# Binding a strand edge and an aromatic patch on a DUF3293 protein

An exposed β-strand edge beside a patch of aromatic side chains poses a twofold chemical problem. A binder must replace the water around the backbone with hydrogen bonds of its own, and it must cover an uneven nonpolar surface bordered by charges. The site considered here belongs to a DUF3293 domain-containing protein from Rhodobacterales, and the binder is a 70-residue miniprotein. All structures and outcomes below come from computation, and no affinity has been measured.

Target sequence: MSALLAITAEGFFLDKSILQAYRETDYLVHATRPFTLRIDEVCAECDTLMDALRVSTAAYVAAWNPYSQRRSSAENARAQNALAAELAAHCISVLDGVGTGRIGGWPPEPSLFALGISRDKAVSLARKYQQNAFVWIERSKAAELVFSAW

Starting binder: MSEEDRERLKLFTFKNFERDEVAEIIEQATRQGARYGFRGFPSVRKMPSGDYNVYIVFLTEEKLEELLRQ

Co-folded model of the target and the binder:
């Protein structure tokens, strides 16, 4: 099977446990006034930040442990730095974040919050960095877990 | 299939869900696919473990029409 066919023919796979991990994560954003995002919740603090920057969209994306597979901290850090550079080219501001599990003491996962990015670019970058999904934010709407396969 | 056809057809598999979670995951995936012009055709299978797998074929309207003409 050609590399291109293998990419498209294998489809998108998501186990319940991975989906639940996303849904049970607190997505901390290290803004000047820090705030936490949660899937399916509206975040007024985030809306305030978006208003101040005159943007209506944002994405919470990581490059850490592609497809939820562990790898070295150095490899993860290199991928995260590369993602940060790409995000900076496509949005107004990129802030540091960390995702932490609410249950089970899940280790912190370094992440990035990109303000003013388009949804299509966010999907493309999440897919490029082999993430199953990312958190999508629109002004005044509940945070959405978006699959990266689109 | 060609590469162009694969951009008009997506295969999603959701594994190891409980029975009462199936409708929600279908709705979530279908809603997202619609935003990108995909219509979803879900199938649900109860696995020997007792959990459920959900398989969704997503097609653009163009691809669906093409398949119906064959």
């Amino acid at each position: 099977m050609s590399a291109l066919l293998a990419i498209t023919a294998e489809g998108f796979f998501l186990d319940k446990s991975i989906l639940q991990a996303y849904r049970e994560t607190d997505y901390l954003v290290h803004a000047t006034r820090p705030f936490t995002l949660r899937i399916d919740e509206v975040c007024a603090e985030c809306d305030t930040l978006m208003d101040a920057l005159r943007v209506s969209t944002a994405a919470y994306v990581a490059a850490w442990n592609p497809y939820s597979q562990r790898r070295s901290s150095a490899e993860n850090a290199r991928a995260q730095n590369a993602l940060a550079a790409e995000l900076a080219a496509h949005c107004i501001s990129v802030l540091d974040g960390v995702g932490t599990g609410r249950i089970g003491g899940w280790p912190p996962e370094p992440s990035l919050f990109a303000l003013g990015i388009s949804r299509d670019k966010a999907v493309s970058l999440a897919r490029k960095y082999q993430q199953n999904a990312f958190v999508w934010i629109e002004r005044s709407k509940a945070a959405e877990l978006v699959f990266s396969a689109w | 299939m060609s590469e162009e056809d694969r951009e008009r057809l997506k295969l999603f598999t959701f594994k190891n869900f409980e029975r009462d979670e199936v409708a929600e995951i279908i709705e979530q995936a279908t809603r997202q696919g619609a935003r990108y012009g995909f219509r979803g055709f879900p199938s649900v299978r109860k696995m020997p473990s007792g959990d459920y797998n959900v398989y969704i074929v997503f097609l653009t309207e163009e691809k669906l029409e093409e398949l119906l003409r064959q």

In the starting model, the binder's first strand pairs with the target backbone from F12 to K16. Its second helix lies along target L145 to F147, and several of its side chains gather around W150, the target's C-terminal residue. Each step makes a mutation in the binder and compares the result with the reference, the best design up to that point, which is initially the starting sequence.

## The paired strand and the first helix

Step 1, T13M, leaves the modelled interface essentially unchanged. Threonine and methionine at this strand position both make backbone hydrogen bonds to target F12 and L14, and both rest against target F13. The pairing is a main-chain interaction, which probably explains why either side chain serves. The starting design remains the reference.

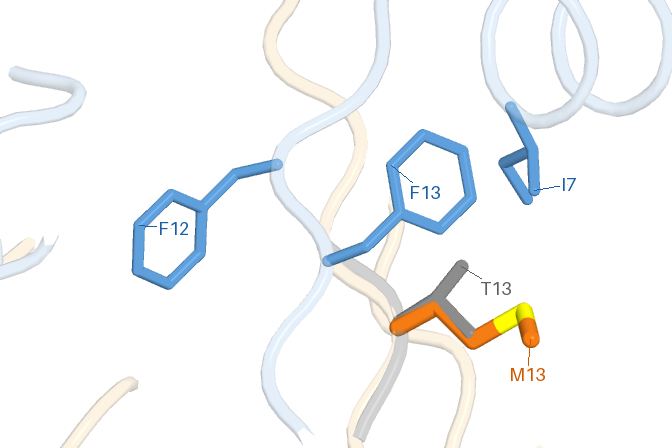
Binder mutation T13M near target I7, F12 and F13, with the old side chain in gray, the new one in orange and the target's residues in blue. Each close-up shows one of several predicted models, with close polar atoms joined by dashes; only those that persist from model to model count as bonds in the text.

E3R, in step 2, has no appreciable effect on predicted binding and is not kept. The mutation reverses a charge in the binder's first helix, but neither glutamate nor arginine makes a lasting contact with the target.

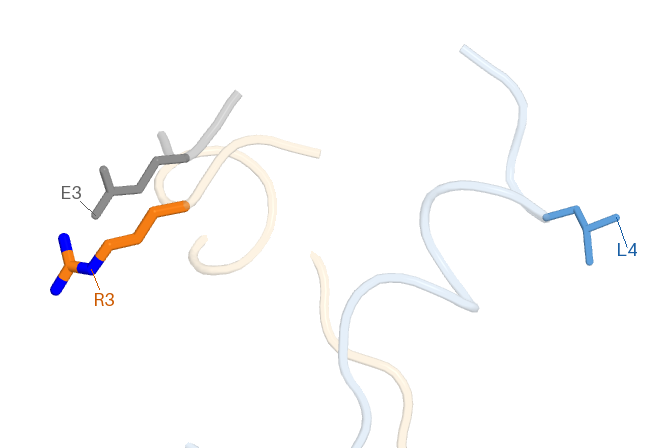
Binder mutation E3R, shown with target L4.

With L11I in step 3, the binder is about as likely to bind as before, by the model. The β-branched isoleucine suits a strand and preserves leucine's backbone hydrogen bond to target F12. Binder K10 gains a hydrogen bond to the backbone of target W150, without evident benefit, and the reference stands.

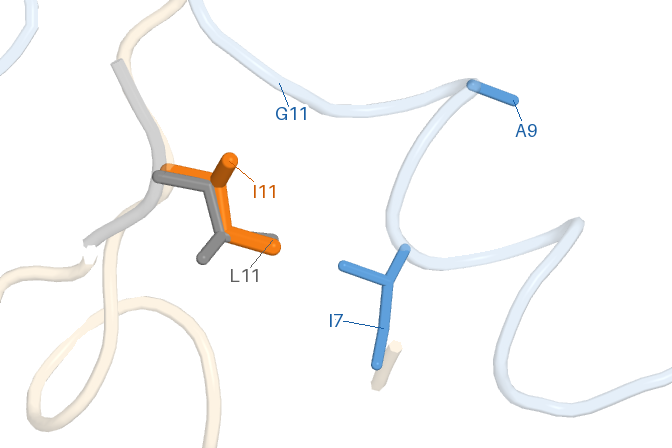
Binder mutation L11I beside target I7, A9 and G11.

## The aromatic patch and its surroundings

Step 4 introduces A29F in the second helix, and the modelled interface deteriorates sharply. Alanine only grazes target F147 and W150. The new phenylalanine lies against F147, but binder F12, F14 and Q28 all lose their contact with that ring, a loss that a new contact between binder F17 and target D15 does not offset. The bulky side chain seems to displace its neighbours from a surface they already cover. Alanine stays.

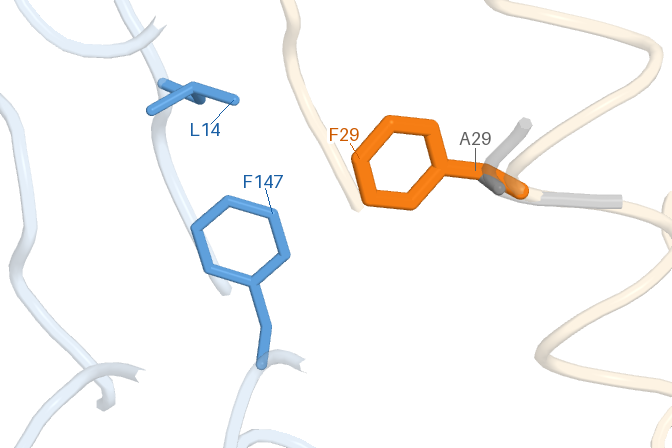
Binder mutation A29F with target L14 and F147.

Predicted binding holds level in step 5, R6K. Arginine at this first-helix position has no stable partner, whereas lysine forms a salt bridge with target E10. An ion pair at the exposed margin must compete with water, which may be why it adds so little. The mutation is not adopted.

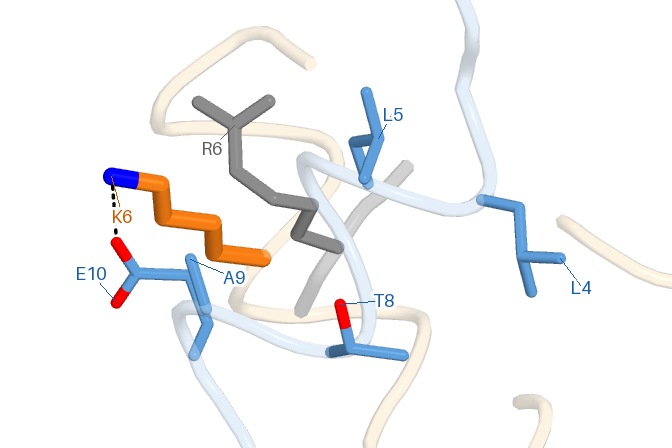
Binder mutation R6K near target L4, L5, T8, A9 and E10.

F58Q, in step 6, is predicted to diminish binding and is set aside. From the binder's third strand, phenylalanine meets the indole of target W150. Glutamine still reaches it, and binder F17 gains contact with target D15, but a polar amide is probably a poorer cover for tryptophan than an aromatic ring.

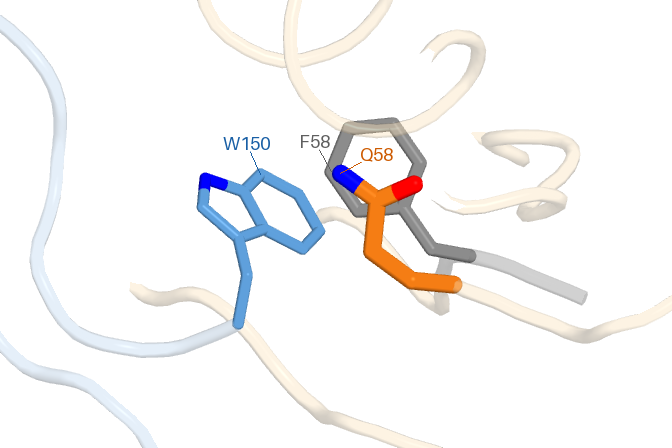
Binder mutation F58Q next to target W150.

In step 7, F14V makes predicted binding much weaker. The original phenylalanine extends from the paired strand to target F12, L14 and F147, while valine reaches only L14. Binder F12 also loses target A149 and W150. New contacts, from binder I25 to target F147 and from binder L67 to target L4, do not compensate. Valine appears too short to fill the space, and the reference keeps its ring.

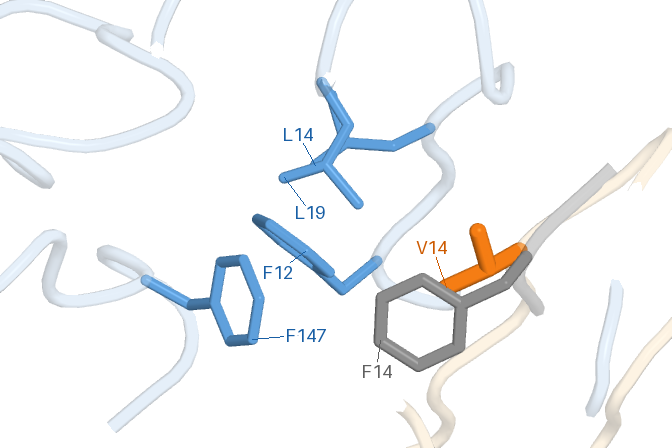
Binder mutation F14V among target F12, L14, L19 and F147.

F12Y follows in step 8 and leaves the binder far less likely to bind, by the model. Tyrosine touches the same target residues as phenylalanine: F12, F147, A149 and W150. The differences lie farther off, where binder Q32 loses its hydrogen bond to target W150 and binder R35 its salt bridge with target E138, although binder Y36 gains a hydrogen bond to target D120 and binder F17 meets target D15. The hydroxyl may fit poorly in this nonpolar cluster and shift the helix. Phenylalanine is retained.

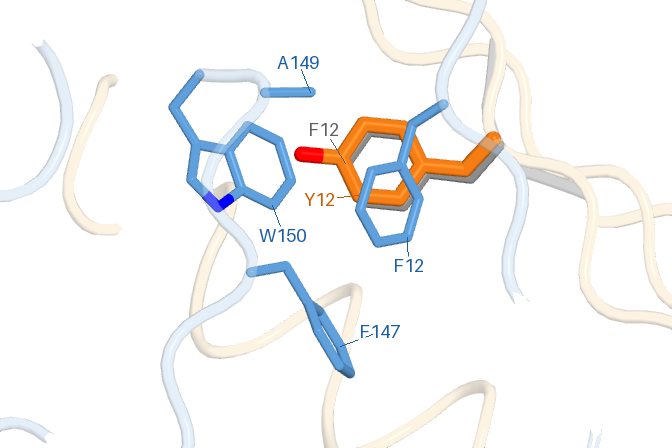
Binder mutation F12Y with target F12, F147, A149 and W150.

Step 9, E3S, neither improves nor harms the modelled interface, so the reference is unchanged. Serine, like glutamate and arginine, finds no steady partner on the target. Negative, positive and neutral side chains thus appear interchangeable at binder position 3.

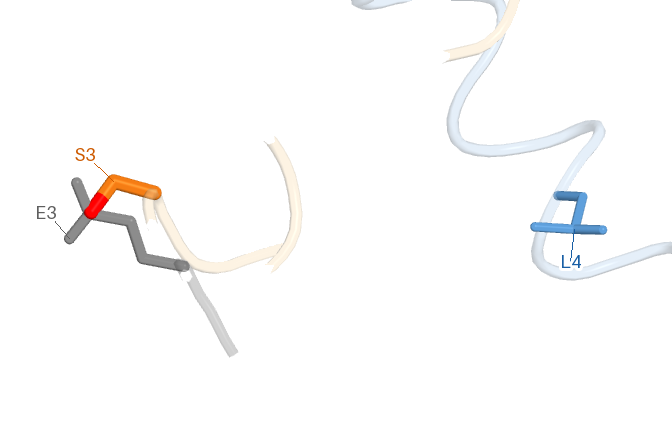
Binder mutation E3S, shown with target L4.

Q32Y, in step 10, is predicted to diminish binding severely and is rejected. From the second helix, glutamine hydrogen-bonds to the backbone of target L145 and F147 and to W150, while lying against V146, F147 and W150. The tyrosine variant cannot be placed reliably on the target, so its contacts are unknown. A plausible reading is that a bulky phenol cannot replace a slim amide that both donates and accepts hydrogen bonds along a backbone.

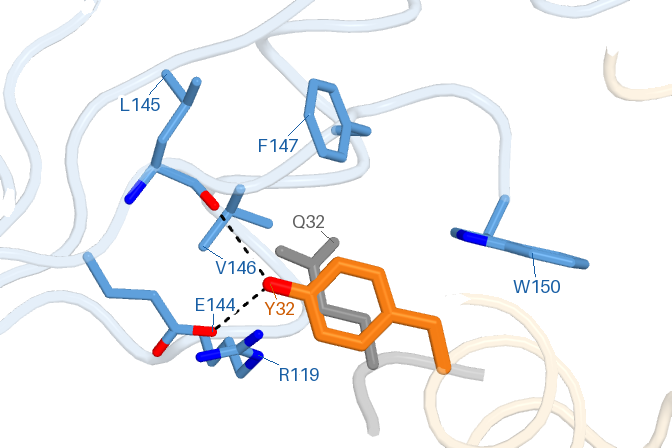
Binder mutation Q32Y with target R119, E144, L145, V146, F147 and W150.

The modelled interface deteriorates greatly with F14Y in step 11. Phenylalanine's contacts with target F12, L14 and F147 give way to a complex too uncertain to interpret. Together with the valine result, this suggests a site that needs the reach of a ring but has little tolerance for an added hydroxyl. Binder F14 is kept.

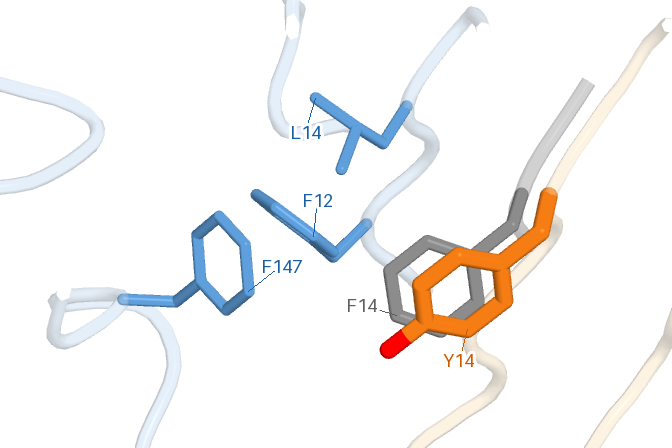
Binder mutation F14Y with target F12, L14 and F147.

## The ends of the paired strand and the N-terminal segment

Step 12, E7A, leaves predicted binding much as it was. Neither glutamate nor alanine at this first-helix position engages the target persistently, so no contact is lost with the charge. The starting design is still the reference.

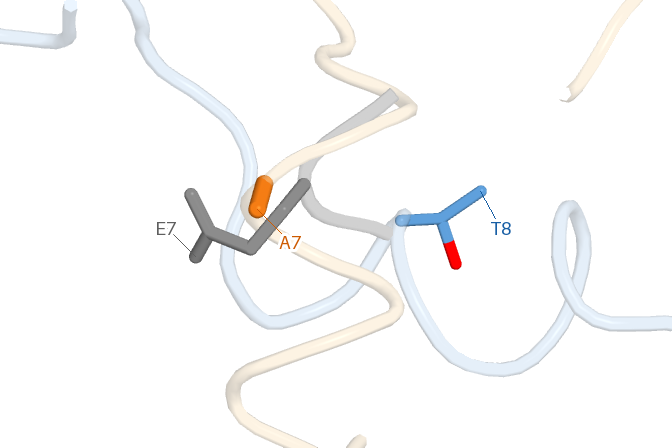
Binder mutation E7A near target T8.

K15T, in step 13, is predicted to boost binding. Lysine contributes only backbone hydrogen bonds, to target L14 and K16. Threonine keeps these and adds a hydrogen bond to target D15, while binder K10 bonds to the backbone of target W150. That K10 bond also arose in step 3 without benefit, so the likelier cause is local: a side chain that engages D15, or the removal of a positive charge near target K16. The K15T design becomes the reference.

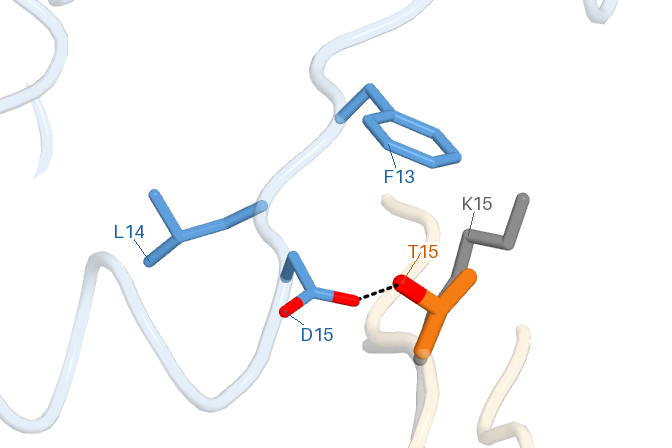
Binder mutation K15T opposite target F13, L14 and D15.

Against this reference, M1S in step 14 makes little difference to the modelled interface. The N-terminal methionine touches target I7 and forms a hydrogen bond from its backbone to target E10. Serine holds neither contact, and the bond from binder K10 to target W150 also disappears. These peripheral interactions seem dispensable, but with no gain the mutation is not kept.

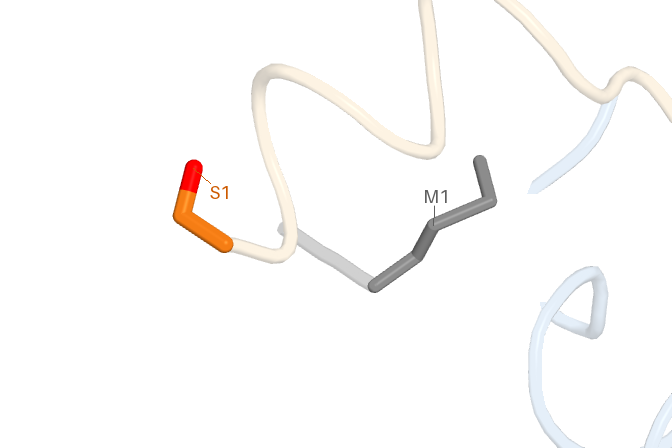
Binder mutation M1S, with the old binder overlaid on the new pose and no target residue near enough to draw.

After T15M in step 15, the binder is about as likely to bind, by the model. The backbone pairing persists, and methionine leans against target D15 where threonine hydrogen-bonds to it. That hydrogen bond therefore cannot be essential. Both residues are uncharged and both contact D15, either of which could explain their advantage over lysine. Threonine remains in the reference.

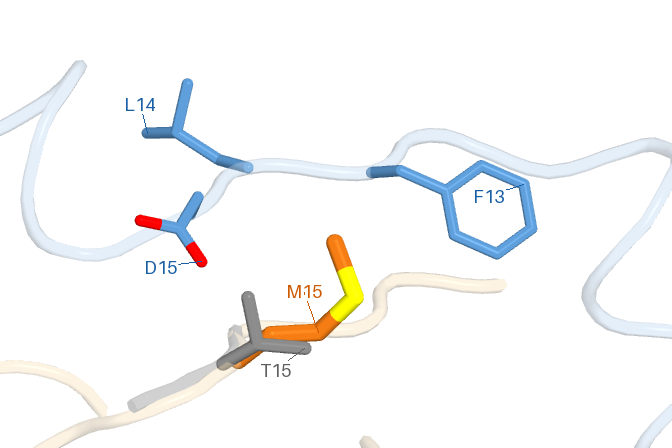
Binder mutation T15M opposite target F13, L14 and D15.

Step 16, M1P, is likewise neutral for predicted binding and is not adopted. Proline gives up methionine's contacts with target I7 and E10, and binder K10 exchanges its hydrogen bond to target W150 for contact with A149. As with serine, the binder's N-terminus appears to carry little of the interface.

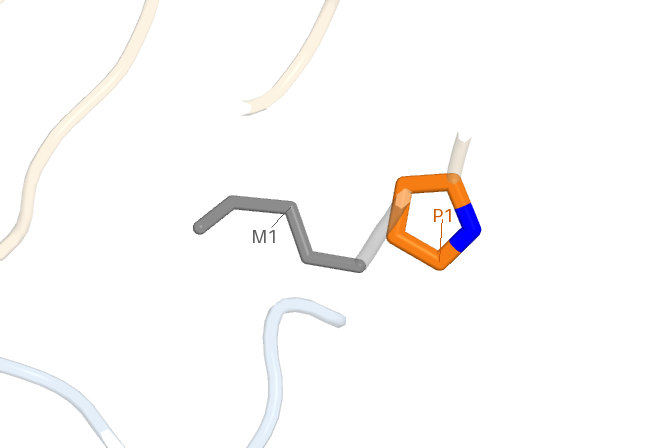
Binder mutation M1P, with the old binder superimposed on the new pose and no target residue within drawing range.

## Around the target's C-terminal tryptophan

With F58G in step 17, predicted binding is far weaker. Glycine has almost no contact with target W150, binder Q32 loses both its hydrogen bond and its packing with that residue, and the bond to it from binder K10 goes too. Binder A29 now meets target F147 and W150, and binder F17 meets target D15, but these do not make up the loss. As the glutamine variant also suggests, the indole seems to need a large nonpolar neighbour here. Glycine may additionally loosen the binder's sheet. F58 stays.

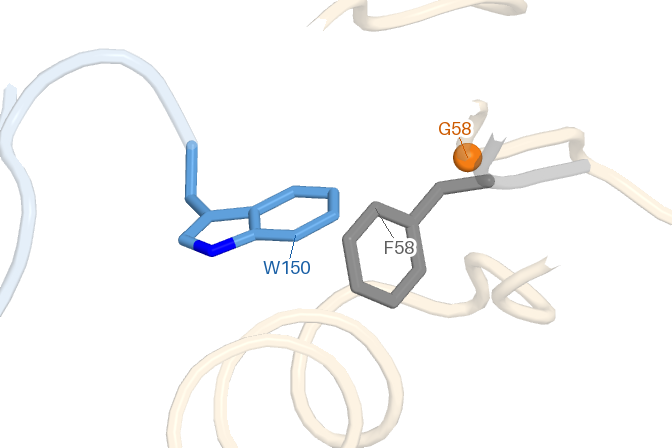
Binder mutation F58G next to target W150.

Step 18 makes the mutation Y36V, and the modelled interface improves. Tyrosine, in the second helix, hydrogen-bonds to target R119 and touches W150. Valine keeps only the W150 contact, so the contacts alone do not explain the gain. A compact nonpolar side chain may let the helix settle more comfortably beside the indole. This design becomes the reference.

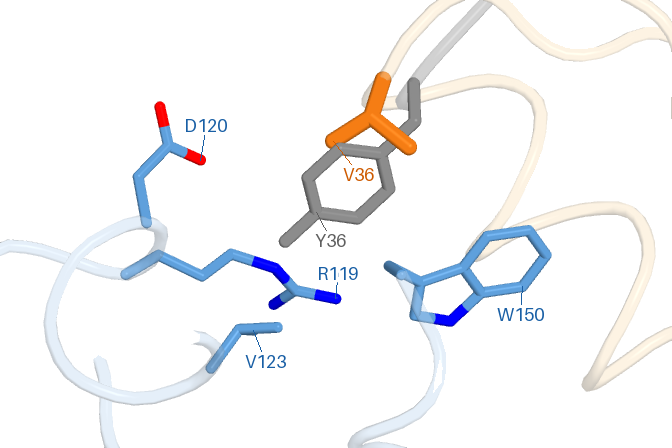
Binder mutation Y36V with target R119, D120, V123 and W150.

## The resulting complex

The best design overall is K15T + Y36V. Its predicted binding is much stronger than that of the starting design, and its interface is modelled with confidence.

Final binder: MSEEDRERLKLFTFTNFERDEVAEIIEQATRQGARVGFRGFPSVRKMPSGDYNVYIVFLTEEKLEELLRQ

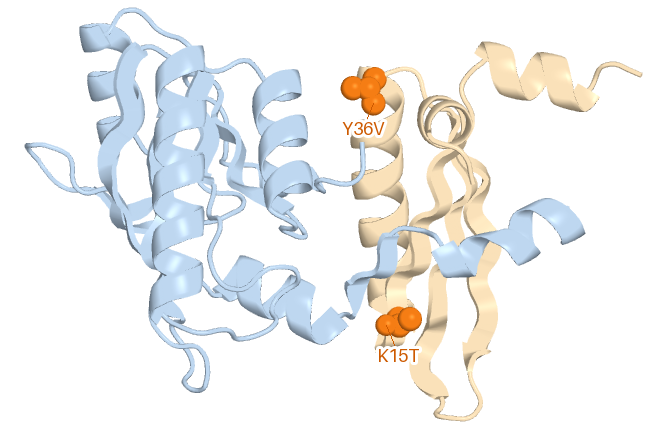
The whole final complex, with the target in pale blue, the binder in pale orange and the side chains that differ from the start as orange spheres.

## What the target asks of a binder

The predictions favor a binder that pairs a strand with target F12 to K16 and closely covers target F147 and W150. Binder positions 12 and 14 do best with phenylalanine: tyrosine is heavily penalized at both, as is the shorter valine at 14. Position 58 favors phenylalanine against W150 over a polar or absent side chain. On the second helix, the models prefer glutamine at 32, where it bonds to the target backbone, a small residue at 29, and valine over tyrosine at 36. At position 15, uncharged threonine or methionine beside target D15 is favored over lysine.

Salt bridges from binder E18 and E21 to target K16, from binder E24 to target R23 and from binder R35 to target E138 border the modelled interface, though none is tested by direct mutation. Binder positions 1, 3, 6, 7, 11 and 13 tolerate the substitutions tried without predicted gain. The changes to avoid are concentrated around the aromatic patch: adding a hydroxyl to the phenylalanines at 12 or 14, shrinking the side chain at 14 or 58, and forcing a ring into the helix at 29 or 32.